Client: The target is the repressor LexA from Cyanobacteriota, possibly just one domain of it: MILLTHKQQRLADWIADYMQEFGYSPLIEEMRIGLGYTSSAPVQSLLDILEREGVVVRVRKSARTIRFTEQWLRQQQSNQTAPLSLRLPIVGTIAAHSLVEVVSDNEIEWLDFPLFPGSKPSGIEKWFVLRVWGDSMIDALIDHNDLVILKPEPNADAVKNGAIVAARVGTQTTLKYFYRDDEHVTLKPANPNYSDTSVAETEVEIQGVFVGLIRGLLEN

The starting design is an 85-residue minibinder: MSRVEIETDSGARLVAEVDEVDGYELVKFTLENLKDGSRAEVIFYGDLDNLILAFKLPGDPSKTAFFRQYKDDDDGEVKPEAFVR

Backbone model:
Amino acid sequence: MILLTHKQQRLADWIADYMQEFGYSPLIEEMRIGLGYTSSAPVQSLLDILEREGVVVRVRKSARTIRFTEQWLRQQQSNQTAPLSLRLPIVGTIAAHSLVEVVSDNEIEWLDFPLFPGSKPSGIEKWFVLRVWGDSMIDALIDHNDLVILKPEPNADAVKNGAIVAARVGTQTTLKYFYRDDEHVTLKPANPNYSDTSVAETEVEIQGVFVGLIRGLLEN
Amino acid sequence: MSRVEIETDSGARLVAEVDEVDGYELVKFTLENLKDGSRAEVIFYGDLDNLILAFKLPGDPSKTAFFRQYKDDDDGEVKPEAFVR
């Protein structure tokens, strides 16, 4: 499977759009202008990479000879028919002051996370999902019924200020902004109707660090 | 604020946009089926690496809606991306 950087993919897409519109391959000067480069050197370099990676073939020093390879064209078609996803467990519901965990195996819901194969963040197999109840993080664009995706982080020292965390203080678990100052941690809601919590760093256990969310449903 | 929006002949809308909330840069991806109004939204912090989202395209299951983010080499800013294959 051929994976390109964003600049390489952008050039490949531009060439494909050009050939679809005009029926022949572009000149290097046309690619330079269309992609907004001030010189042809970046275009030549990207074309060399596309040729090396097996995306295109061309006849050097002959105009309008770029063609996509059969391998690349087959890859573009097959990517549309066999998406892979990871199943992430929805392990509970989190509100302003509480976490209600799923306690029965037959009650566990699974989120099919729509991940492109080969695009796998490190440690994603350990990620977990919580459903949000209420609006304590609404100003951070986290709303009621959102599925928040969390990465376990056992070392609180690794949590950056401003990160959103699921954190335990005593018997309560909450989703809040995390700020550490010396030996104290402030857990700050993203809603002015709720109050900050400030405690000693030793009283806080980080359950996970927010990495993203999914809202709504798409079939398939 | 960077934003990409695509409407397809199949009746889908793809939106990828960068926003800032309380000093934090977020990338929001929206996939909408225009025929029934259903939608999915995915929001990530702008620095999440090596993540490409792939959804079946509403209205054309032979195609895939892709979303990703990248850091632009020229200006160092997070850029959103959406496309169909």

How does it sit?

Consultant: Every structure and every change in binding here comes from prediction, not measurement. The binder's fourth strand pairs with the target backbone, R39, E41 and I43 hydrogen bonding to target L217, R215 and L213. Binder I52 and A54 pair similarly with target F116 and P114. Hydrophobic side chains meet target F113, V211, I214 and L218, while binder D22 and Y24 reach target Y177 and Y179.

Client: Taking that as the parent, what does the replacement N50D do?

Consultant: Binder N50 sits in a loop, its backbone hydrogen bonded to target S119. Predicted binding is essentially unchanged, so the parent stays. The aspartate only grazes S119, suggesting that this bond is dispensable.

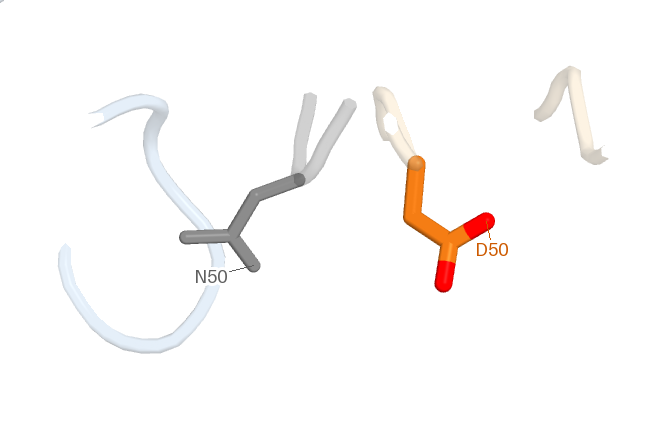
N50D, with the old binder laid onto the new pose, the old side chain gray and the new orange; target residues, blue elsewhere, are too distant to draw. These views use one predicted model apiece and draw its polar contacts as dashes; a bond that most other predictions lack is treated as absent in the text.

Client: And K71R?

Consultant: K71, on the binder's sixth strand, has no lasting contact with the target. This design is predicted to bind about as well as the parent and is not kept. Arginine retains the positive charge and likewise finds no steady partner.

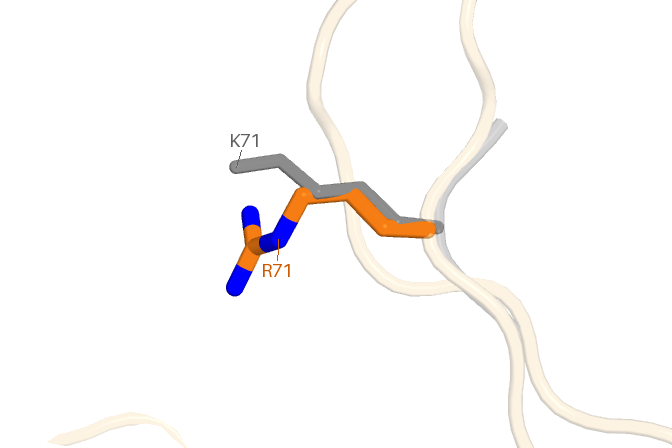
K71R, with no target residue near enough to draw.

Client: What about L31E?

Consultant: L31, on the binder's third strand, rests against target L218. The replacement is predicted to impair binding and is dropped. No reliable bound arrangement emerges, but a carboxylate is probably a poor neighbour for the target's leucine.

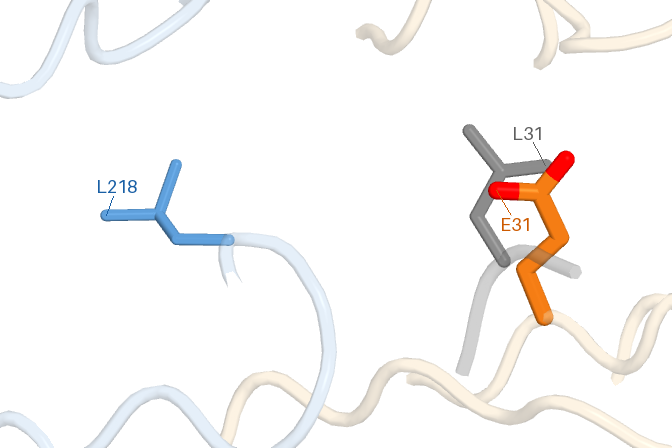
L31E beside target L218.

Client: And L31Y, at the same position?

Consultant: Giving up the leucine next to target L218 is again predicted to impair binding. The binder's placement is uncertain. Since both a charged and an aromatic side chain fall short, the site may prefer leucine's size and aliphatic shape.

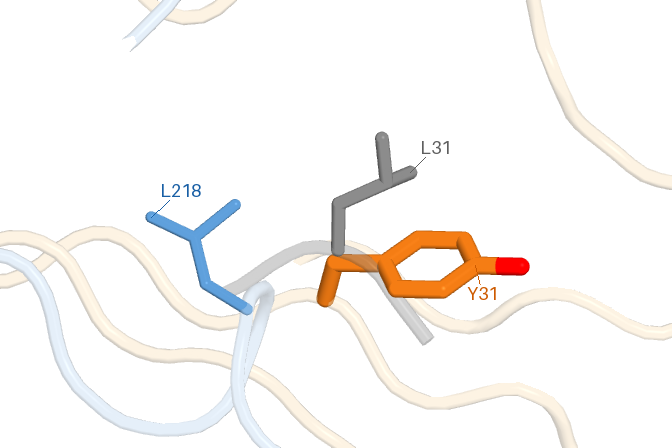
L31Y beside target L218.

Client: What happens with A54L and P61S together?

Consultant: A54, on the binder's fifth strand, shares a backbone hydrogen bond with target P114, while binder loop residue P61 has no regular target partner. The pair is predicted to impair binding, and neither is kept. There is no dependable pose to inspect, and this design cannot separate their effects.

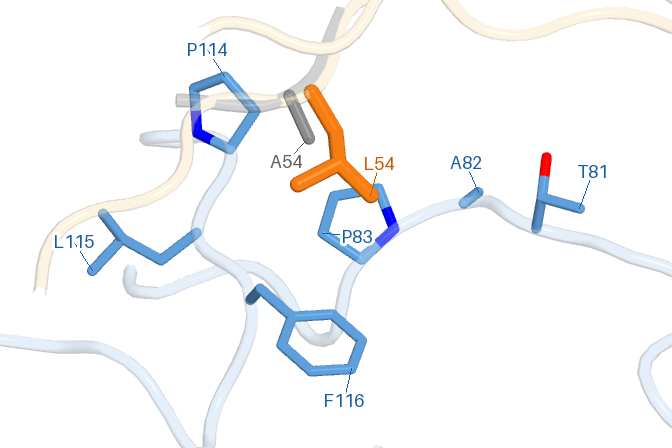
A54L among target T81, A82, P83, P114, L115 and F116.

Client: And A54F by itself?

Consultant: This replaces the same alanine opposite target P114, and it too is predicted to impair binding. The complex is again poorly defined. Both designs enlarge position 54, so there may be little room where the backbones meet. Alanine stays.

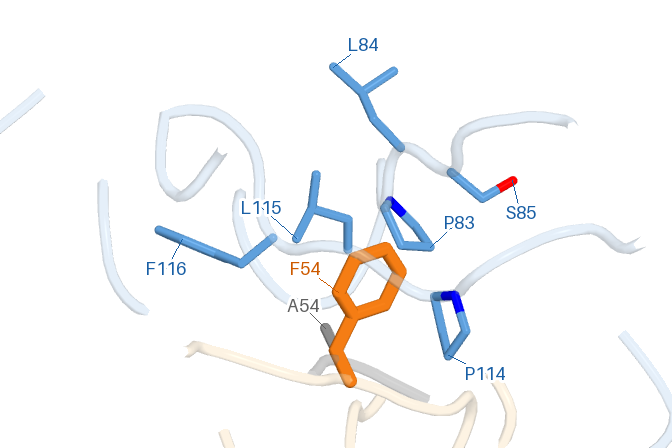
A54F laid onto the earlier design's pose, with target P83, L84, S85, P114, L115 and F116.

Client: How does K71E fare?

Consultant: The binder's lysine has no stable target contact to lose, yet reversing its charge is predicted to impair binding, so it stays. No clear pose results, and contacts do not explain the loss. Arginine's neutral result suggests that positive charge here matters indirectly.

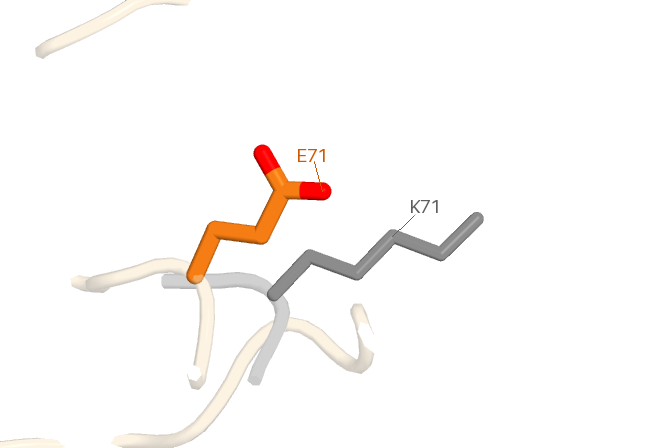
K71E, with no target residue close enough to show.

Client: What about E41Y?

Consultant: Binder E41 lies against target R215, forming both a backbone hydrogen bond and a salt bridge. Tyrosine is predicted to leave binding much the same and is not adopted. It loses the salt bridge but keeps the backbone bond and packing, so the charge pair appears optional.

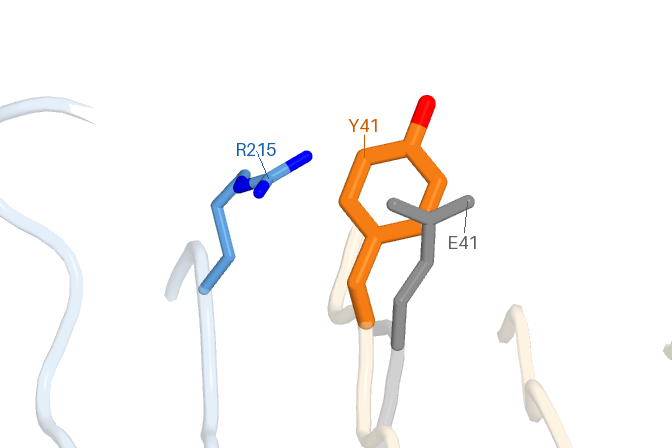
E41Y beside target R215.

Client: And Y45M?

Consultant: Y45, on the binder's fourth strand, leans on target F210. Methionine is predicted to improve binding, and this design becomes the parent. M45 touches target F210 and V211 and adds a backbone hydrogen bond with V211. A slimmer, flexible side chain probably lets the strand draw close enough to extend its pairing.

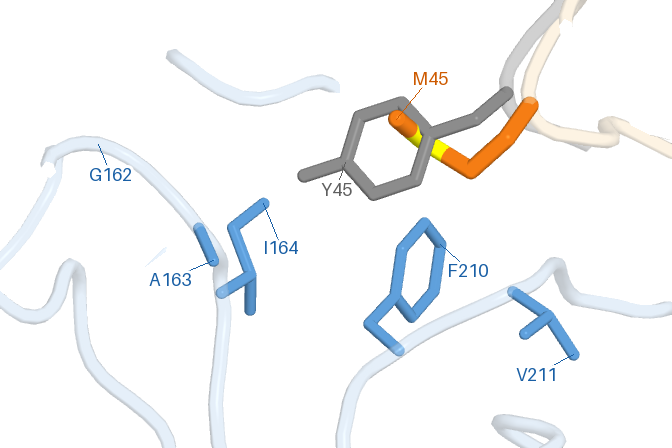
Y45M with target G162, A163, I164, F210 and V211.

Client: What do A40I and N50D do on that parent?

Consultant: A40, on the binder's fourth strand, touches target L217 and L218, while binder N50 now bonds through its backbone to target S119 and K120. Together the replacements are predicted to improve binding, and both are carried forward. I40 spans target I214 and L218, D50 meets target T5, and binder S38 gains contacts with target L218 and E219. Isoleucine plausibly fills a hydrophobic gap. N50D alone is neutral on the starting design, but A40I is not isolated, so the credit stays with the pair.

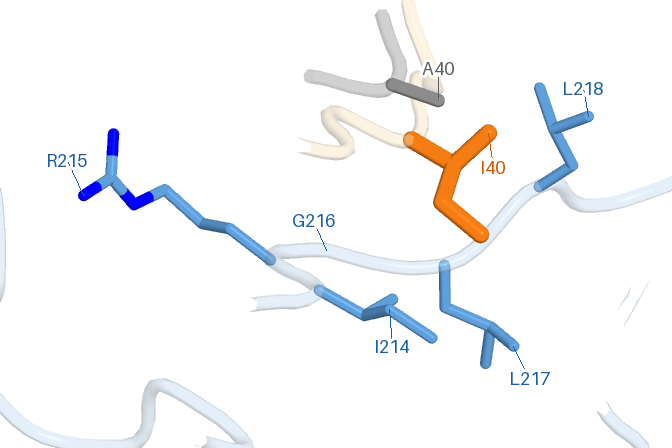
A40I with target I214, R215, G216, L217 and L218.

Client: What does R39E do?

Consultant: Binder R39 pairs its backbone with that of target L217. Glutamate here is predicted to impair binding and is set aside. It loses that bond and only brushes target R215 and G216. Binder L31 also parts from target L218, and binder S38 from target E219. The new negative charge may repel E219 and loosen this end of the strand.

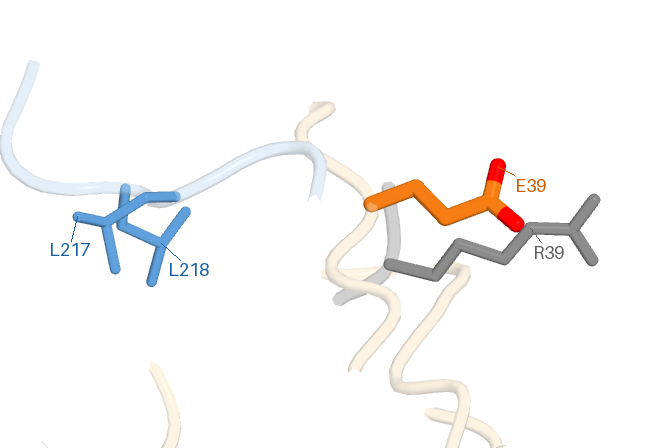
R39E with target L217 and L218.

Client: How does L31Y behave in the current parent?

Consultant: Binder L31 still lies against target L218. Here too, tyrosine is predicted to impair binding, so leucine remains. The ring does reach L218, but binder S38 loses its hold on target L218 and E219, suggesting that the extra bulk disturbs neighbouring contacts.

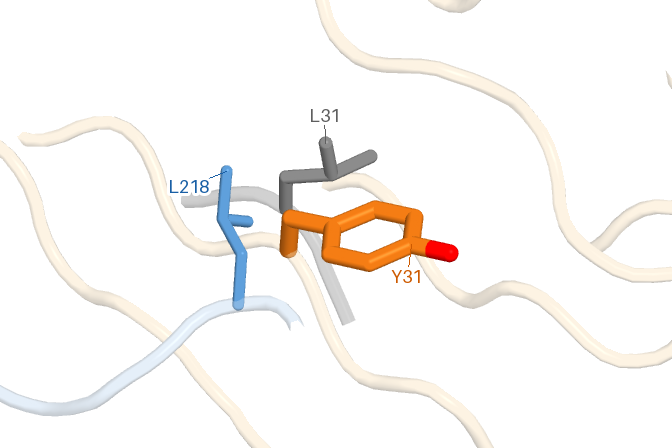
L31Y next to target L218.

Client: And D22N?

Consultant: D22, in a binder loop, touches and hydrogen bonds to target Y177. The amide is predicted to improve binding and joins the parent. N22 still touches Y177, but now hydrogen bonds to target Y179 and the backbone of target G162, while binder Y24 gains a bond to the backbone of target N161. Unlike charged aspartate, asparagine can donate side-chain hydrogen bonds, which probably suits the backbone carbonyls here.

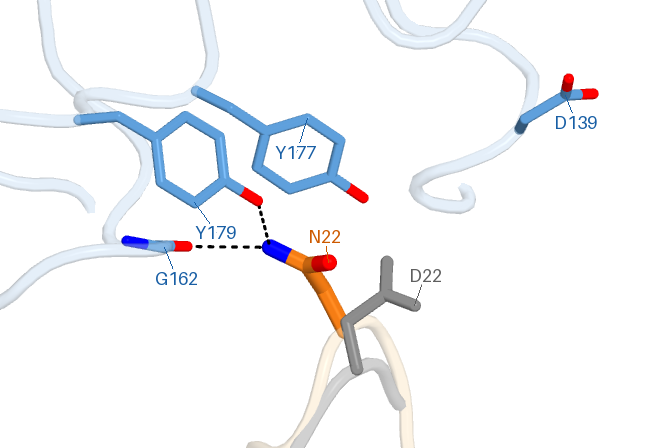
D22N with target D139, G162, Y177 and Y179.

Client: What about Y24N nearby?

Consultant: Y24, on the binder's third strand, covers target G162 and A163 and bonds to the target backbone at N161 and A163. Predicted binding holds about level, so the parent keeps tyrosine. N24 bonds to the G162 backbone as binder N22 loses that bond. Elsewhere, binder Y70 gains a hydrogen bond with target H6, and binder R85 a salt bridge with target D13. Gains and losses may cancel.

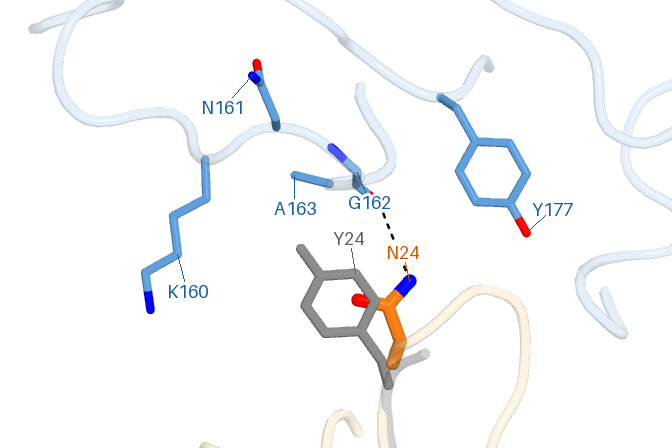
Y24N with target K160, N161, G162, A163 and Y177.

Client: And V42M?

Consultant: V42, on the binder's fourth strand, contacts target F113 and I214. This replacement is predicted to improve binding and is kept. M42 itself touches only I214, but binder I43 gains target L141, and binder F44 and L48 gain target V211. Some contacts with target L115 and E219 disappear. The benefit may come from the interface resettling, since methionine's own contacts do not explain it.

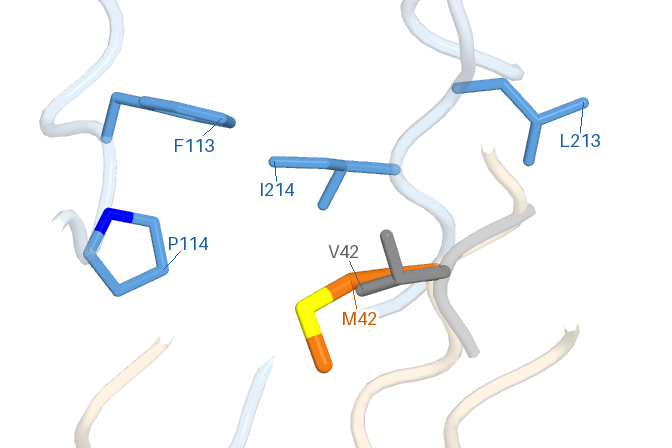
V42M with target F113, P114, L213 and I214.

Client: Which design comes out best overall?

Consultant: The one carrying D22N, A40I, V42M, Y45M and N50D, which is predicted to bind far better than the start, with a confidently modelled interface: MSRVEIETDSGARLVAEVDEVNGYELVKFTLENLKDGSRIEMIFMGDLDDLILAFKLPGDPSKTAFFRQYKDDDDGEVKPEAFVR

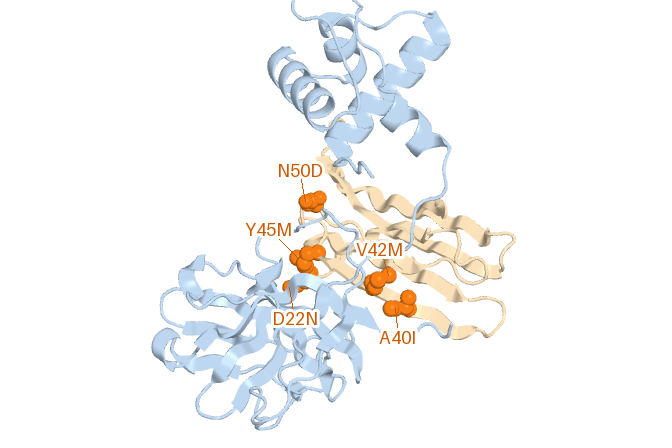
The whole final complex, with the target pale blue, the binder pale orange and the side chains that differ from the start as orange spheres.

Client: So what does this target want from a binder?

Consultant: The predictions favor extended backbone pairing, with binder positions 39, 41, 43 and 45 against target L217, R215, L213 and V211, and positions 52 and 54 against target F116 and P114. Around that pairing they favor hydrophobic binder side chains: methionine at 42 and 45, leucine at 31, and isoleucine at 40, whose support comes jointly with aspartate at 50. Binder F44, L51 and L53 cover target F113, though no replacement tests them.

At the polar patch around target G162 and Y179, they favor asparagine over aspartate at binder position 22. Position 24 accepts tyrosine or asparagine, and 41 accepts glutamate or tyrosine. They disfavor glutamate or tyrosine at 31, bulk in place of alanine at 54, and turning the positive residues at 39 or 71 into glutamate.